The most distinctive residue of this site is an aspartate in a loop beside a largely hydrophobic set of strands, offering a binder both hydrogen bonds and a surface to rest against. It belongs to a PglD N-terminal domain-containing protein from Thauera, and the sequence used may be just one domain of that protein.

Target: MRKIMLIGAGAGVSEEAVRAAFARIAPVEWVIIVRDGNPELPLILVAADVSHIGVYDVLVRADGLSLAGKRVRAHAVLR

Starting nanobody: QVQLVESGGGLVQAGDSLRLSCAASGRFSFLTLIGWFRQALGKEREFVAVIFWEIGRTYYTDSVKGRFTISRDNAKNTVYLQMNSLKPEDTAVYYCARPDVLLNGRVRYPDDYDYWGQGTQVTVSS

The two are predicted to dock like this:
Amino acid sequence: MRKIMLIGAGAGVSEEAVRAAFARIAPVEWVIIVRDGNPELPLILVAADVSHIGVYDVLVRADGLSLAGKRVRAHAVLR
Amino acid sequence: QVQLVESGGGLVQAGDSLRLSCAASGRFSFLTLIGWFRQALGKEREFVAVIFWEIGRTYYTDSVKGRFTISRDNAKNTVYLQMNSLKPEDTAVYYCARPDVLLNGRVRYPDDYDYWGQGTQVTVSS
Repeated sequence: MRKIMLIGAGAGVSEEAVRAAFARIAPVEWVIIVRDGNPELPLILVAADVSHIGVYDVLVRADGLSLAGKRVRAHAVLR
Repeated sequence: QVQLVESGGGLVQAGDSLRLSCAASGRFSFLTLIGWFRQALGKEREFVAVIFWEIGRTYYTDSVKGRFTISRDNAKNTVYLQMNSLKPEDTAVYYCARPDVLLNGRVRYPDDYDYWGQGTQVTVSS
């Protein structure tokens, strides 16, 4: 299980939209959206099972996803 | 075991600067965050600033934006709050705090923080 950070999503992004989009890439265990830090720049954290295709391939597919009308950048948690 | 110790408080005049330190022990991870809260006499604790340790993401309450800066020194396991252009309204006991686990994505609520320092008094005279 790896944690992936998505930055740059639209402010109205929902957990359901994140799960739906990310599930096409890898199985999702949980999603946390930090909204009350800056409501215009939500921080999205995804825990996903990367064992099937590997973390690099997951990141390549996640980078540039459209979430709430904006394209995100994807970063892996090193730990 | 997580312990947090604040230092650096004091009596200063309006317009002065002051830097608070929060020395933290325990394990730091990707989801570790450390926040600063303050409590003025007769009021509830209010959010000031927060930093996510690994990724460096920071958030501030509106009244301190542009004046306060939260930062960290990874080698010292220490979080700093640089407070510039201090106002009498900034007078409070300042606490650093850390949640055990970030469960609901809220960073501004004291009730979601599990570990608290003892506090350091900041007094800003006019």

All structures and outcomes here were computed by structure prediction, and no binding was measured. Residues are numbered sequentially along each chain, without an antibody numbering scheme.

In the starting model, the nanobody's CDR3 held that aspartate, Asp36, through backbone hydrogen bonds from Val107 and Arg108, and Arg108 also bonded to the backbone of the target's Asp36 and Gly37. In CDR2, Phe52 and Ile55 lay against the target's Leu43, Ile55 also met Met5, and Tyr59 covered Gly37 and Asn38. Leu31 of CDR1 rested on the target's Leu45. Each mutant was compared with the parent sequence, meaning the best design up to that point, and every change was made in the binder.

## Mutant 1: R106G + V107I

In CDR3, Arg106 only grazed the target's Asp36, while Val107 lay against it and made a backbone hydrogen bond. Together the changes were expected to hurt, and the parent sequence stayed. The mutant could not be placed reliably on the target. Glycine may have loosened the loop next to its hydrogen bonds, although this pair alone could not separate the two changes.

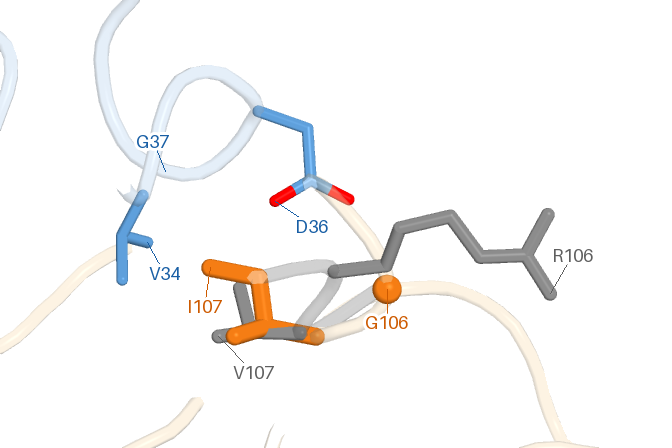
R106G + V107I laid onto the parent's pose near the target's Val34, Asp36 and Gly37, with old side chains in gray, new ones in orange and target residues in blue. Dashes in these pictures mark polar contacts in a single prediction; only those that persist from model to model count as bonds in the text.

## Mutant 2: G105D

Gly105 of CDR3 skimmed the target from Ile32 to Asp36. An aspartate here was expected to hurt and was not kept. No dependable pose emerged. There may be little room for a side chain, or the loop may need a backbone shape that glycine adopts easily; a carboxylate near Asp36 could add repulsion.

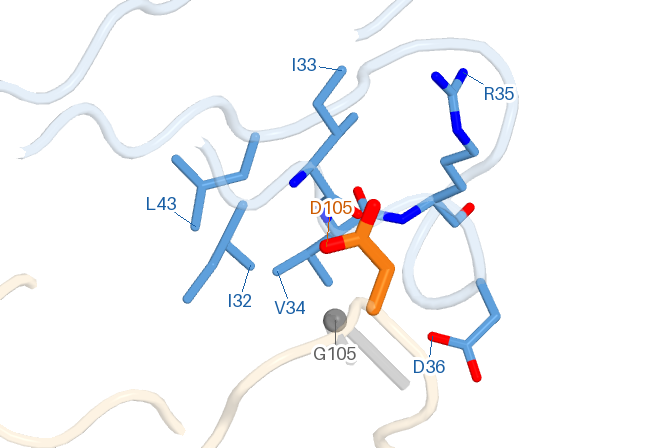
G105D laid onto the parent's pose, beside the target's Ile32 through Asp36 and Leu43.

## Mutant 3: V107I

This time Val107, the CDR3 residue resting on and hydrogen-bonded to the target's Asp36, was changed alone. The prediction was that it would help, and it entered the parent sequence.

Ile107 kept the backbone bond and extended its contact to the target's Val34 and Gly37. Elsewhere, the binder's Ile55 gained the target's Val77, while Tyr59 lost Asn38. Isoleucine retains valine's branched shape and adds a carbon, probably filling the space beside the loop better. This also pointed to Gly106 as the liability in mutant 1.

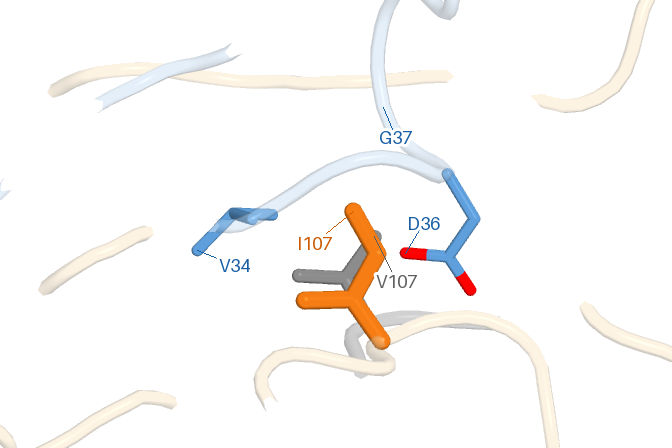
V107I against the target's Val34, Asp36 and Gly37.

## Mutant 4: L31F + R57I

In the parent's model, Leu31 of CDR1 now leaned on the target's Trp30, and Arg57 of CDR2 lay across Ile7 and Leu43. The pair was expected to help greatly, and both changes were carried forward.

Ile57 stayed on Leu43, but Phe31 had no consistent partner in this model. The binder's Phe52 gained Met5, Ile55 traded Val77 for His75, and Tyr59 recovered Asn38; Ile107 lost Gly37, and Glu54 lost a salt bridge to the target's Arg79. Removing a charge from a hydrophobic patch plausibly suited the site, but neither change was tested alone, and the contacts did not readily explain so large a gain.

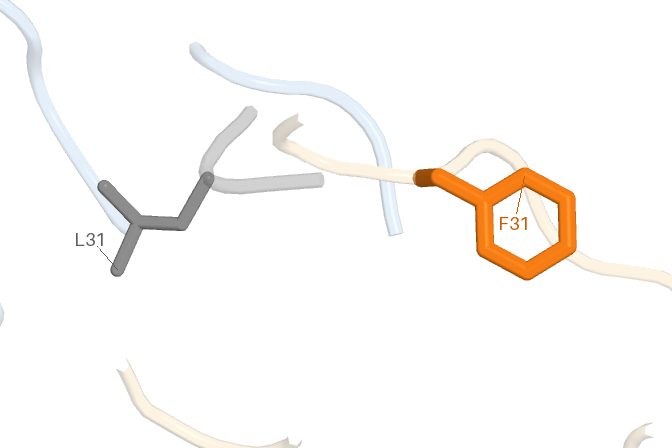
L31F, with the old binder laid onto the new pose and no target residue near enough to draw.

## Mutant 5: E54M + L102A + R106Y

Glu54 of CDR2 rested on the target's Leu78. In CDR3, Leu102 brushed Ile32 and Val34, and Arg106 brushed Asp36. This combination was expected to hurt badly and was dropped.

Met54 met Arg79, Tyr106 settled on Asp36, and Ala102 had no regular contact. The binder's Phe30 and Ile55 picked up Val77, and Phe31 reached Trp30. However, both Phe52 and Ile55 left the target's Met5, and Ile55 also left His75. Losing that hydrophobic grip may have outweighed the additions, though no single change could be blamed.

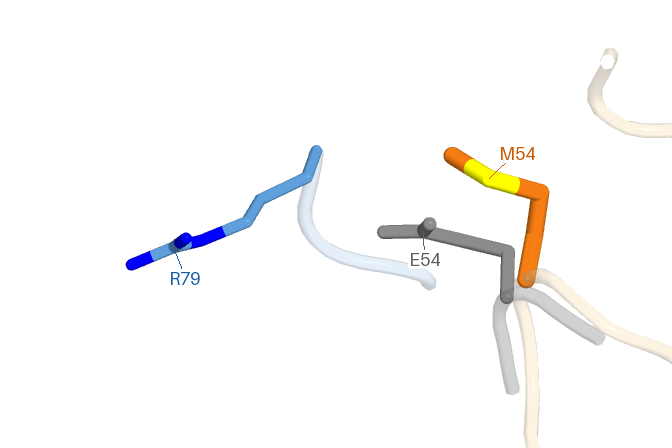
E54M beside the target's Arg79, with the old binder laid onto the new pose.

## Mutant 6: G105F

Gly105, lying lightly along the target's Ile32 to Asp36, was replaced by an aromatic residue. This was expected to hurt a great deal, so glycine remained. Phe105 made only glancing contact with Ile33 and Asp36, and the binder's Ile107 came away from Val34. Since both a charged and a hydrophobic replacement fared poorly, the position probably needs glycine's small size or backbone freedom.

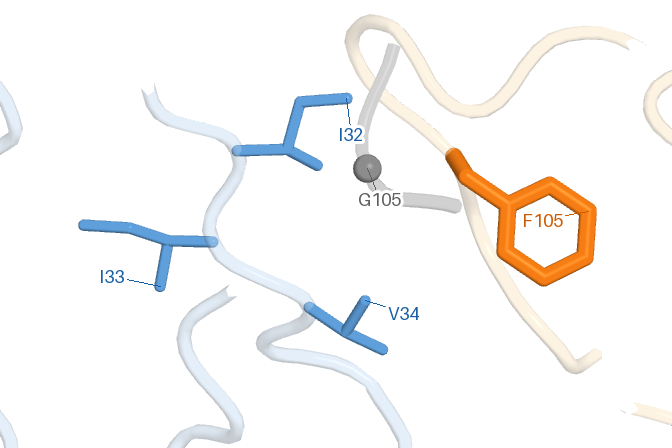
G105F near the target's Ile32, Ile33 and Val34.

## Mutant 7: P110R

Pro110 of CDR3 had no lasting contact with the target. Arginine in its place was expected to hurt severely and was discarded. The prediction no longer settled on a trustworthy complex. With no direct contact to lose, any effect was presumably indirect.

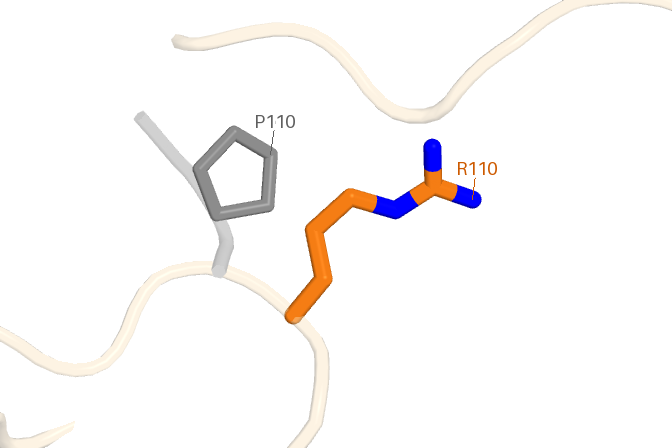
P110R laid onto the parent's pose, with no target residue within drawing range.

## Mutant 8: P110K + D114Q

Neither Pro110 nor Asp114, both in CDR3, touched the target consistently. The pair was expected to make little difference, and the parent sequence stood. Lys110 and Gln114 likewise stayed off the interface. Losing proline or adding a positive charge therefore could not simply account for mutant 7. Gln114 might have compensated, but the contacts left the difference unexplained.

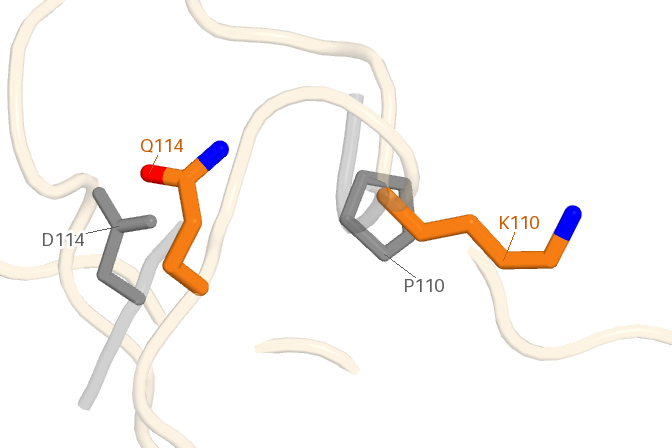
P110K + D114Q, with no target residue close enough to show.

## Mutant 9: S29D + E54F + R106K

Ser29 of CDR1 grazed the target's Arg79, Glu54 of CDR2 lay on Leu78, and Arg106 of CDR3 grazed Asp36. The three changes were expected to help, and all joined the parent sequence.

Asp29 formed a salt bridge with the target's Lys3, Phe54 rested on Val77, and Lys106 remained at the fringe of Asp36. The binder's unchanged Phe30 gained Met5, His75 and Ala76. A complementary charge and added hydrophobic contact may together have seated CDR1 more closely, although no change could be credited individually.

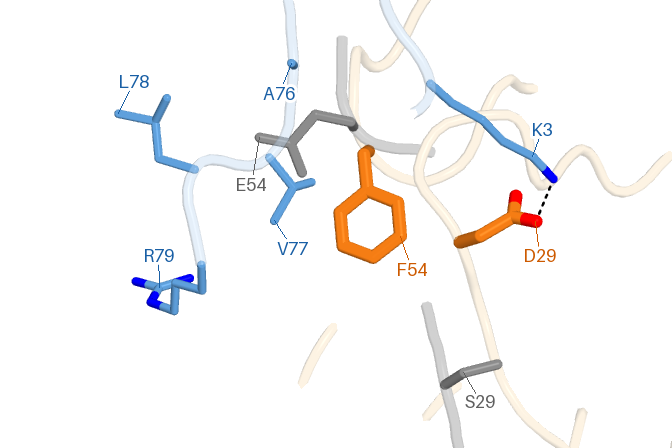
S29D and E54F with the target's Lys3 and Ala76 through Arg79.

## Mutant 10: I55V + L103P

Ile55 of CDR2 sat against the target's Met5 and His75, while Leu103 of CDR3 just reached Ile32. These changes were expected to hurt heavily, and neither was kept. The binder's position became uncertain. Valine may have been too short for the Met5 patch, or proline may have distorted CDR3.

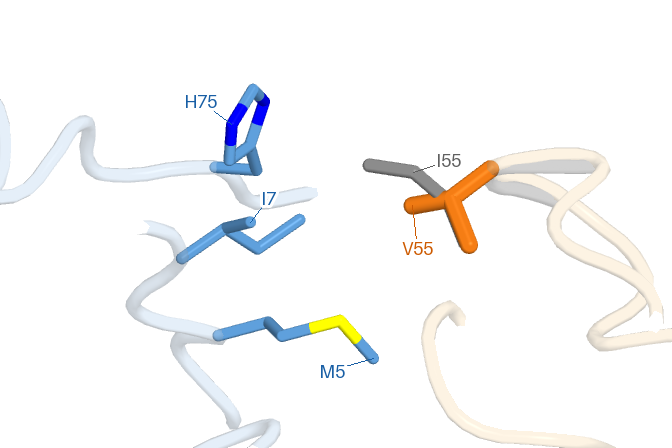
I55V laid onto the parent's pose, near the target's Met5, Ile7 and His75.

## Mutant 11: F30I + I55V + L103P

The same two changes were combined with one at Phe30 of CDR1, which spanned the target's Lys3, Met5, His75, Ala76 and Val77. Again the set was expected to hurt badly, leaving the parent sequence in place. There was no credible docking arrangement. Because the other two changes had already done this by themselves, little could be learned about Ile30.

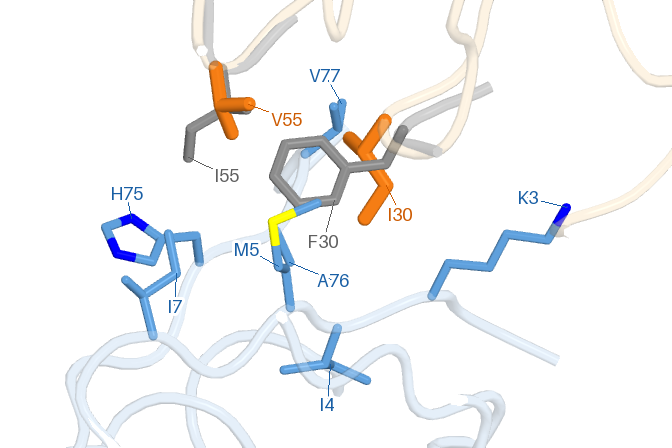
F30I and I55V laid onto the parent's pose, with the target's Lys3 through Met5, Ile7 and His75 through Val77.

## Mutant 12: L102V + Y109T

In CDR3, Leu102 lightly touched the target's Ile32, Val34 and Leu45, and Tyr109 brushed Asp36. The changes were expected neither to help nor to hurt appreciably, and were not adopted. Val102 still skimmed Ile32 and Val34, while Thr109 had no steady partner. These peripheral side chains apparently contributed little that smaller ones could not.

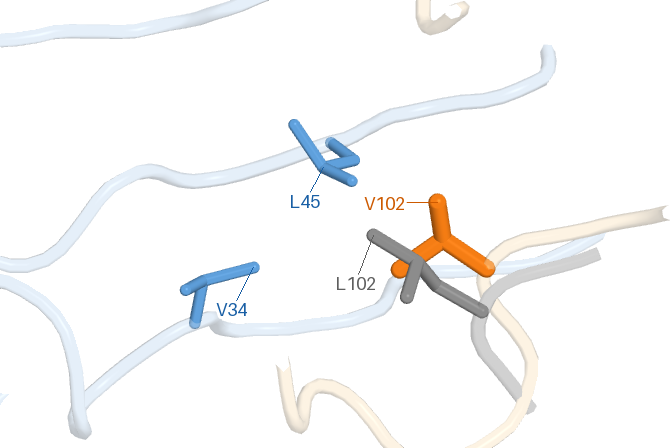
L102V near the target's Val34 and Leu45.

## Mutant 13: K106G

Lys106 of CDR3 made only marginal contact with the target's Asp36. Glycine here was expected to hurt sharply, so lysine stayed. The model lost any convincing pose, echoing mutant 1 with the change now isolated. So faint a contact hardly explained this. More likely, glycine made the loop too flexible to present residues 107 and 108, though losing a positive charge near Asp36 may also have mattered.

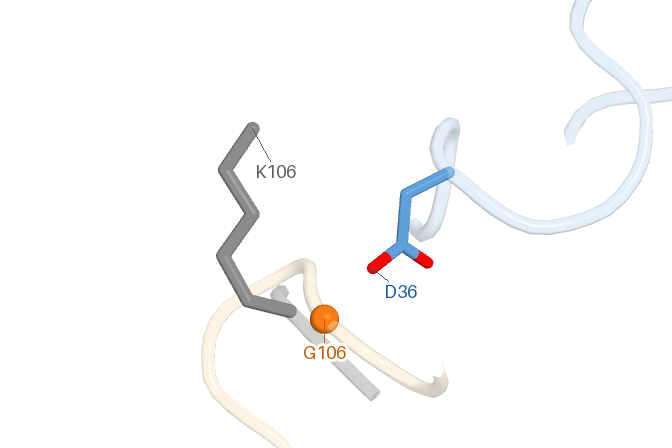
K106G beside the target's Asp36.

## Mutant 14: F31A + F52Y + Y109F

In the current parent, Phe31 of CDR1 was nestled among the target's Lys3, Ile4, Met5, Trp30, Leu45 and Val46. Phe52 of CDR2 lay on Met5 and Leu43, and Tyr109 of CDR3 grazed Asp36. The trio was expected to hurt greatly and was set aside.

No reliable complex was predicted. Alanine would leave the space around residue 31 empty, and tyrosine at 52 would bring a hydroxyl into hydrophobic surroundings. Either seemed a likelier cause than the change at 109, where threonine had been tolerated.

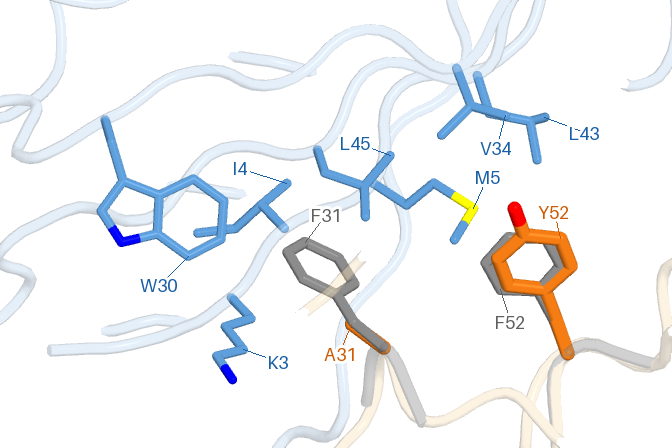
F31A and F52Y laid onto the parent's pose, among the target's Lys3 through Met5, Trp30, Val34, Leu43 and Leu45.

## Mutant 15: F30K + F31W + I107N

Phe30 and Phe31 together covered the target's Lys3 to Met5, with Phe30 extending to His75 through Val77 and Phe31 to Trp30, Leu45 and Val46. Ile107 held Val34 and Asp36. Replacing all three was expected to hurt considerably, and the parent sequence was retained.

The binder found no well-defined position. Lysine could be repelled by the target's Lys3, tryptophan might be too bulky, and asparagine would give up hydrophobic contact with Val34, but their shares could not be separated.

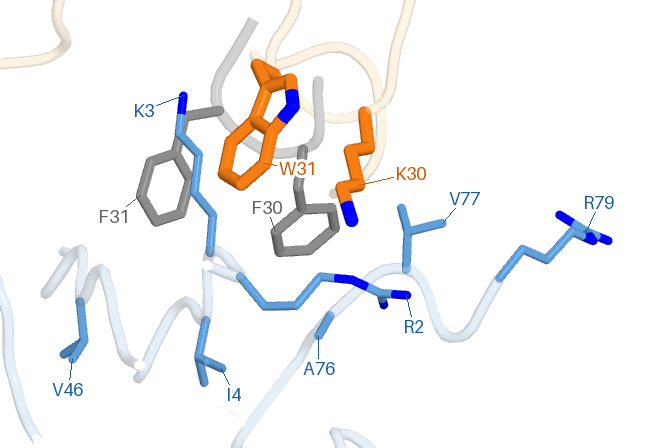
F30K and F31W laid onto the parent's pose, near the target's Arg2 through Ile4, Val46, Ala76, Val77 and Arg79.

## Mutant 16: F30V

Phe30 of CDR1, bridging the target's Lys3, Met5 and His75 through Val77, was now changed alone. The expected effect was essentially neutral, and phenylalanine was kept. Val30 preserved most of those contacts, exchanging Val77 for Ile4. The binder's Lys106 moved onto Asp36, while Ile57 left Leu43. A smaller hydrophobic side chain apparently sufficed here.

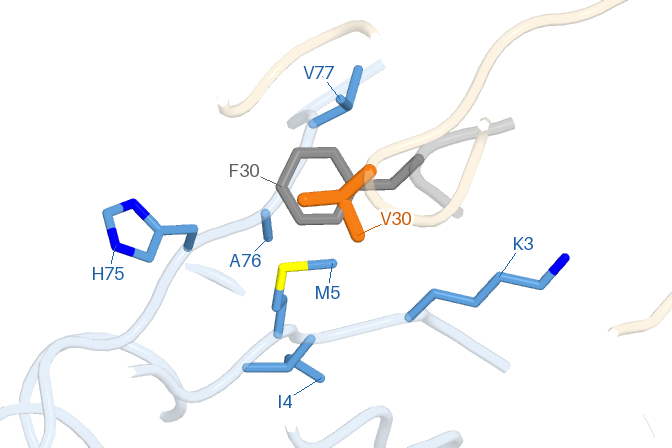
F30V with the target's Lys3 through Met5 and His75 through Val77.

## Mutant 17: Y59T + R108Y

Tyr59 of CDR2 covered the target's Gly37, Asn38 and Leu43. Arg108 of CDR3 lay along Asp36 and hydrogen-bonded to it and to Gly37. The pair was expected to hurt markedly and was rejected. No pose could be trusted. Threonine probably lacked the reach of the ring, and tyrosine could not reproduce arginine's bonds to the loop backbone; either loss might have been enough.

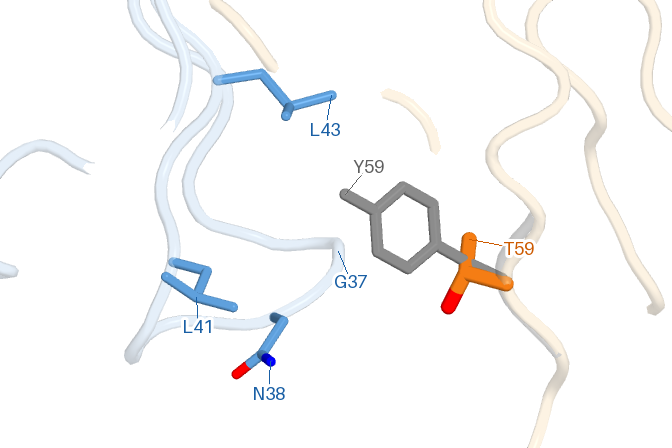
Y59T laid onto the parent's pose, near the target's Gly37, Asn38, Leu41 and Leu43.

## What the target wants

The best design was mutant 9, carrying S29D + L31F + E54F + R57I + R106K + V107I. It was predicted to be far better than the starting nanobody, with a confidently modelled interface.

Final nanobody: QVQLVESGGGLVQAGDSLRLSCAASGRFDFFTLIGWFRQALGKEREFVAVIFWFIGITYYTDSVKGRFTISRDNAKNTVYLQMNSLKPEDTAVYYCARPDVLLNGKIRYPDDYDYWGQGTQVTVSS

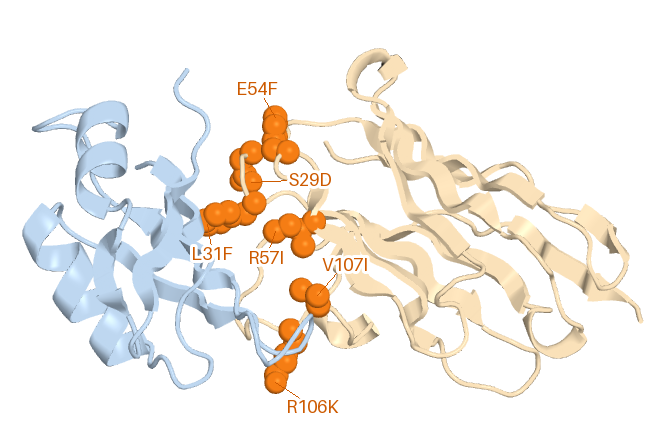
The final complex, with the target in pale blue, the binder in pale orange and side chains that differ from the start as orange spheres.

The predictions favor a broad hydrophobic cover over the target's strands, centered on Met5 and Leu43. CDR2 supplied it through Phe52, Ile55 and Ile57, with Phe54 on the target's Val77. In CDR1, they favor phenylalanine at 31 against Trp30 and Leu45, a hydrophobic residue at 30 that need not be aromatic, and an acid at 29 facing Lys3. Several of these preferences rest on changes made only in combination.

At the target's Asp36 loop, the models favor isoleucine at binder position 107, keeping the backbone hydrogen bond while reaching Val34, alongside the hydrogen bonds of Arg108 and the ring of Tyr59. They also favor glycine at 105 and arginine or lysine at 106, despite the faint contacts there.

The clearest things to avoid, by these predictions, are aspartate or phenylalanine at 105, glycine at 106 and, for reasons the contacts did not reveal, arginine at 110. Combinations that shrank or added polarity to the side chains at 31, 52, 55 or 107 also fared poorly, while trimming the peripheral residues 102 and 109 together made little difference.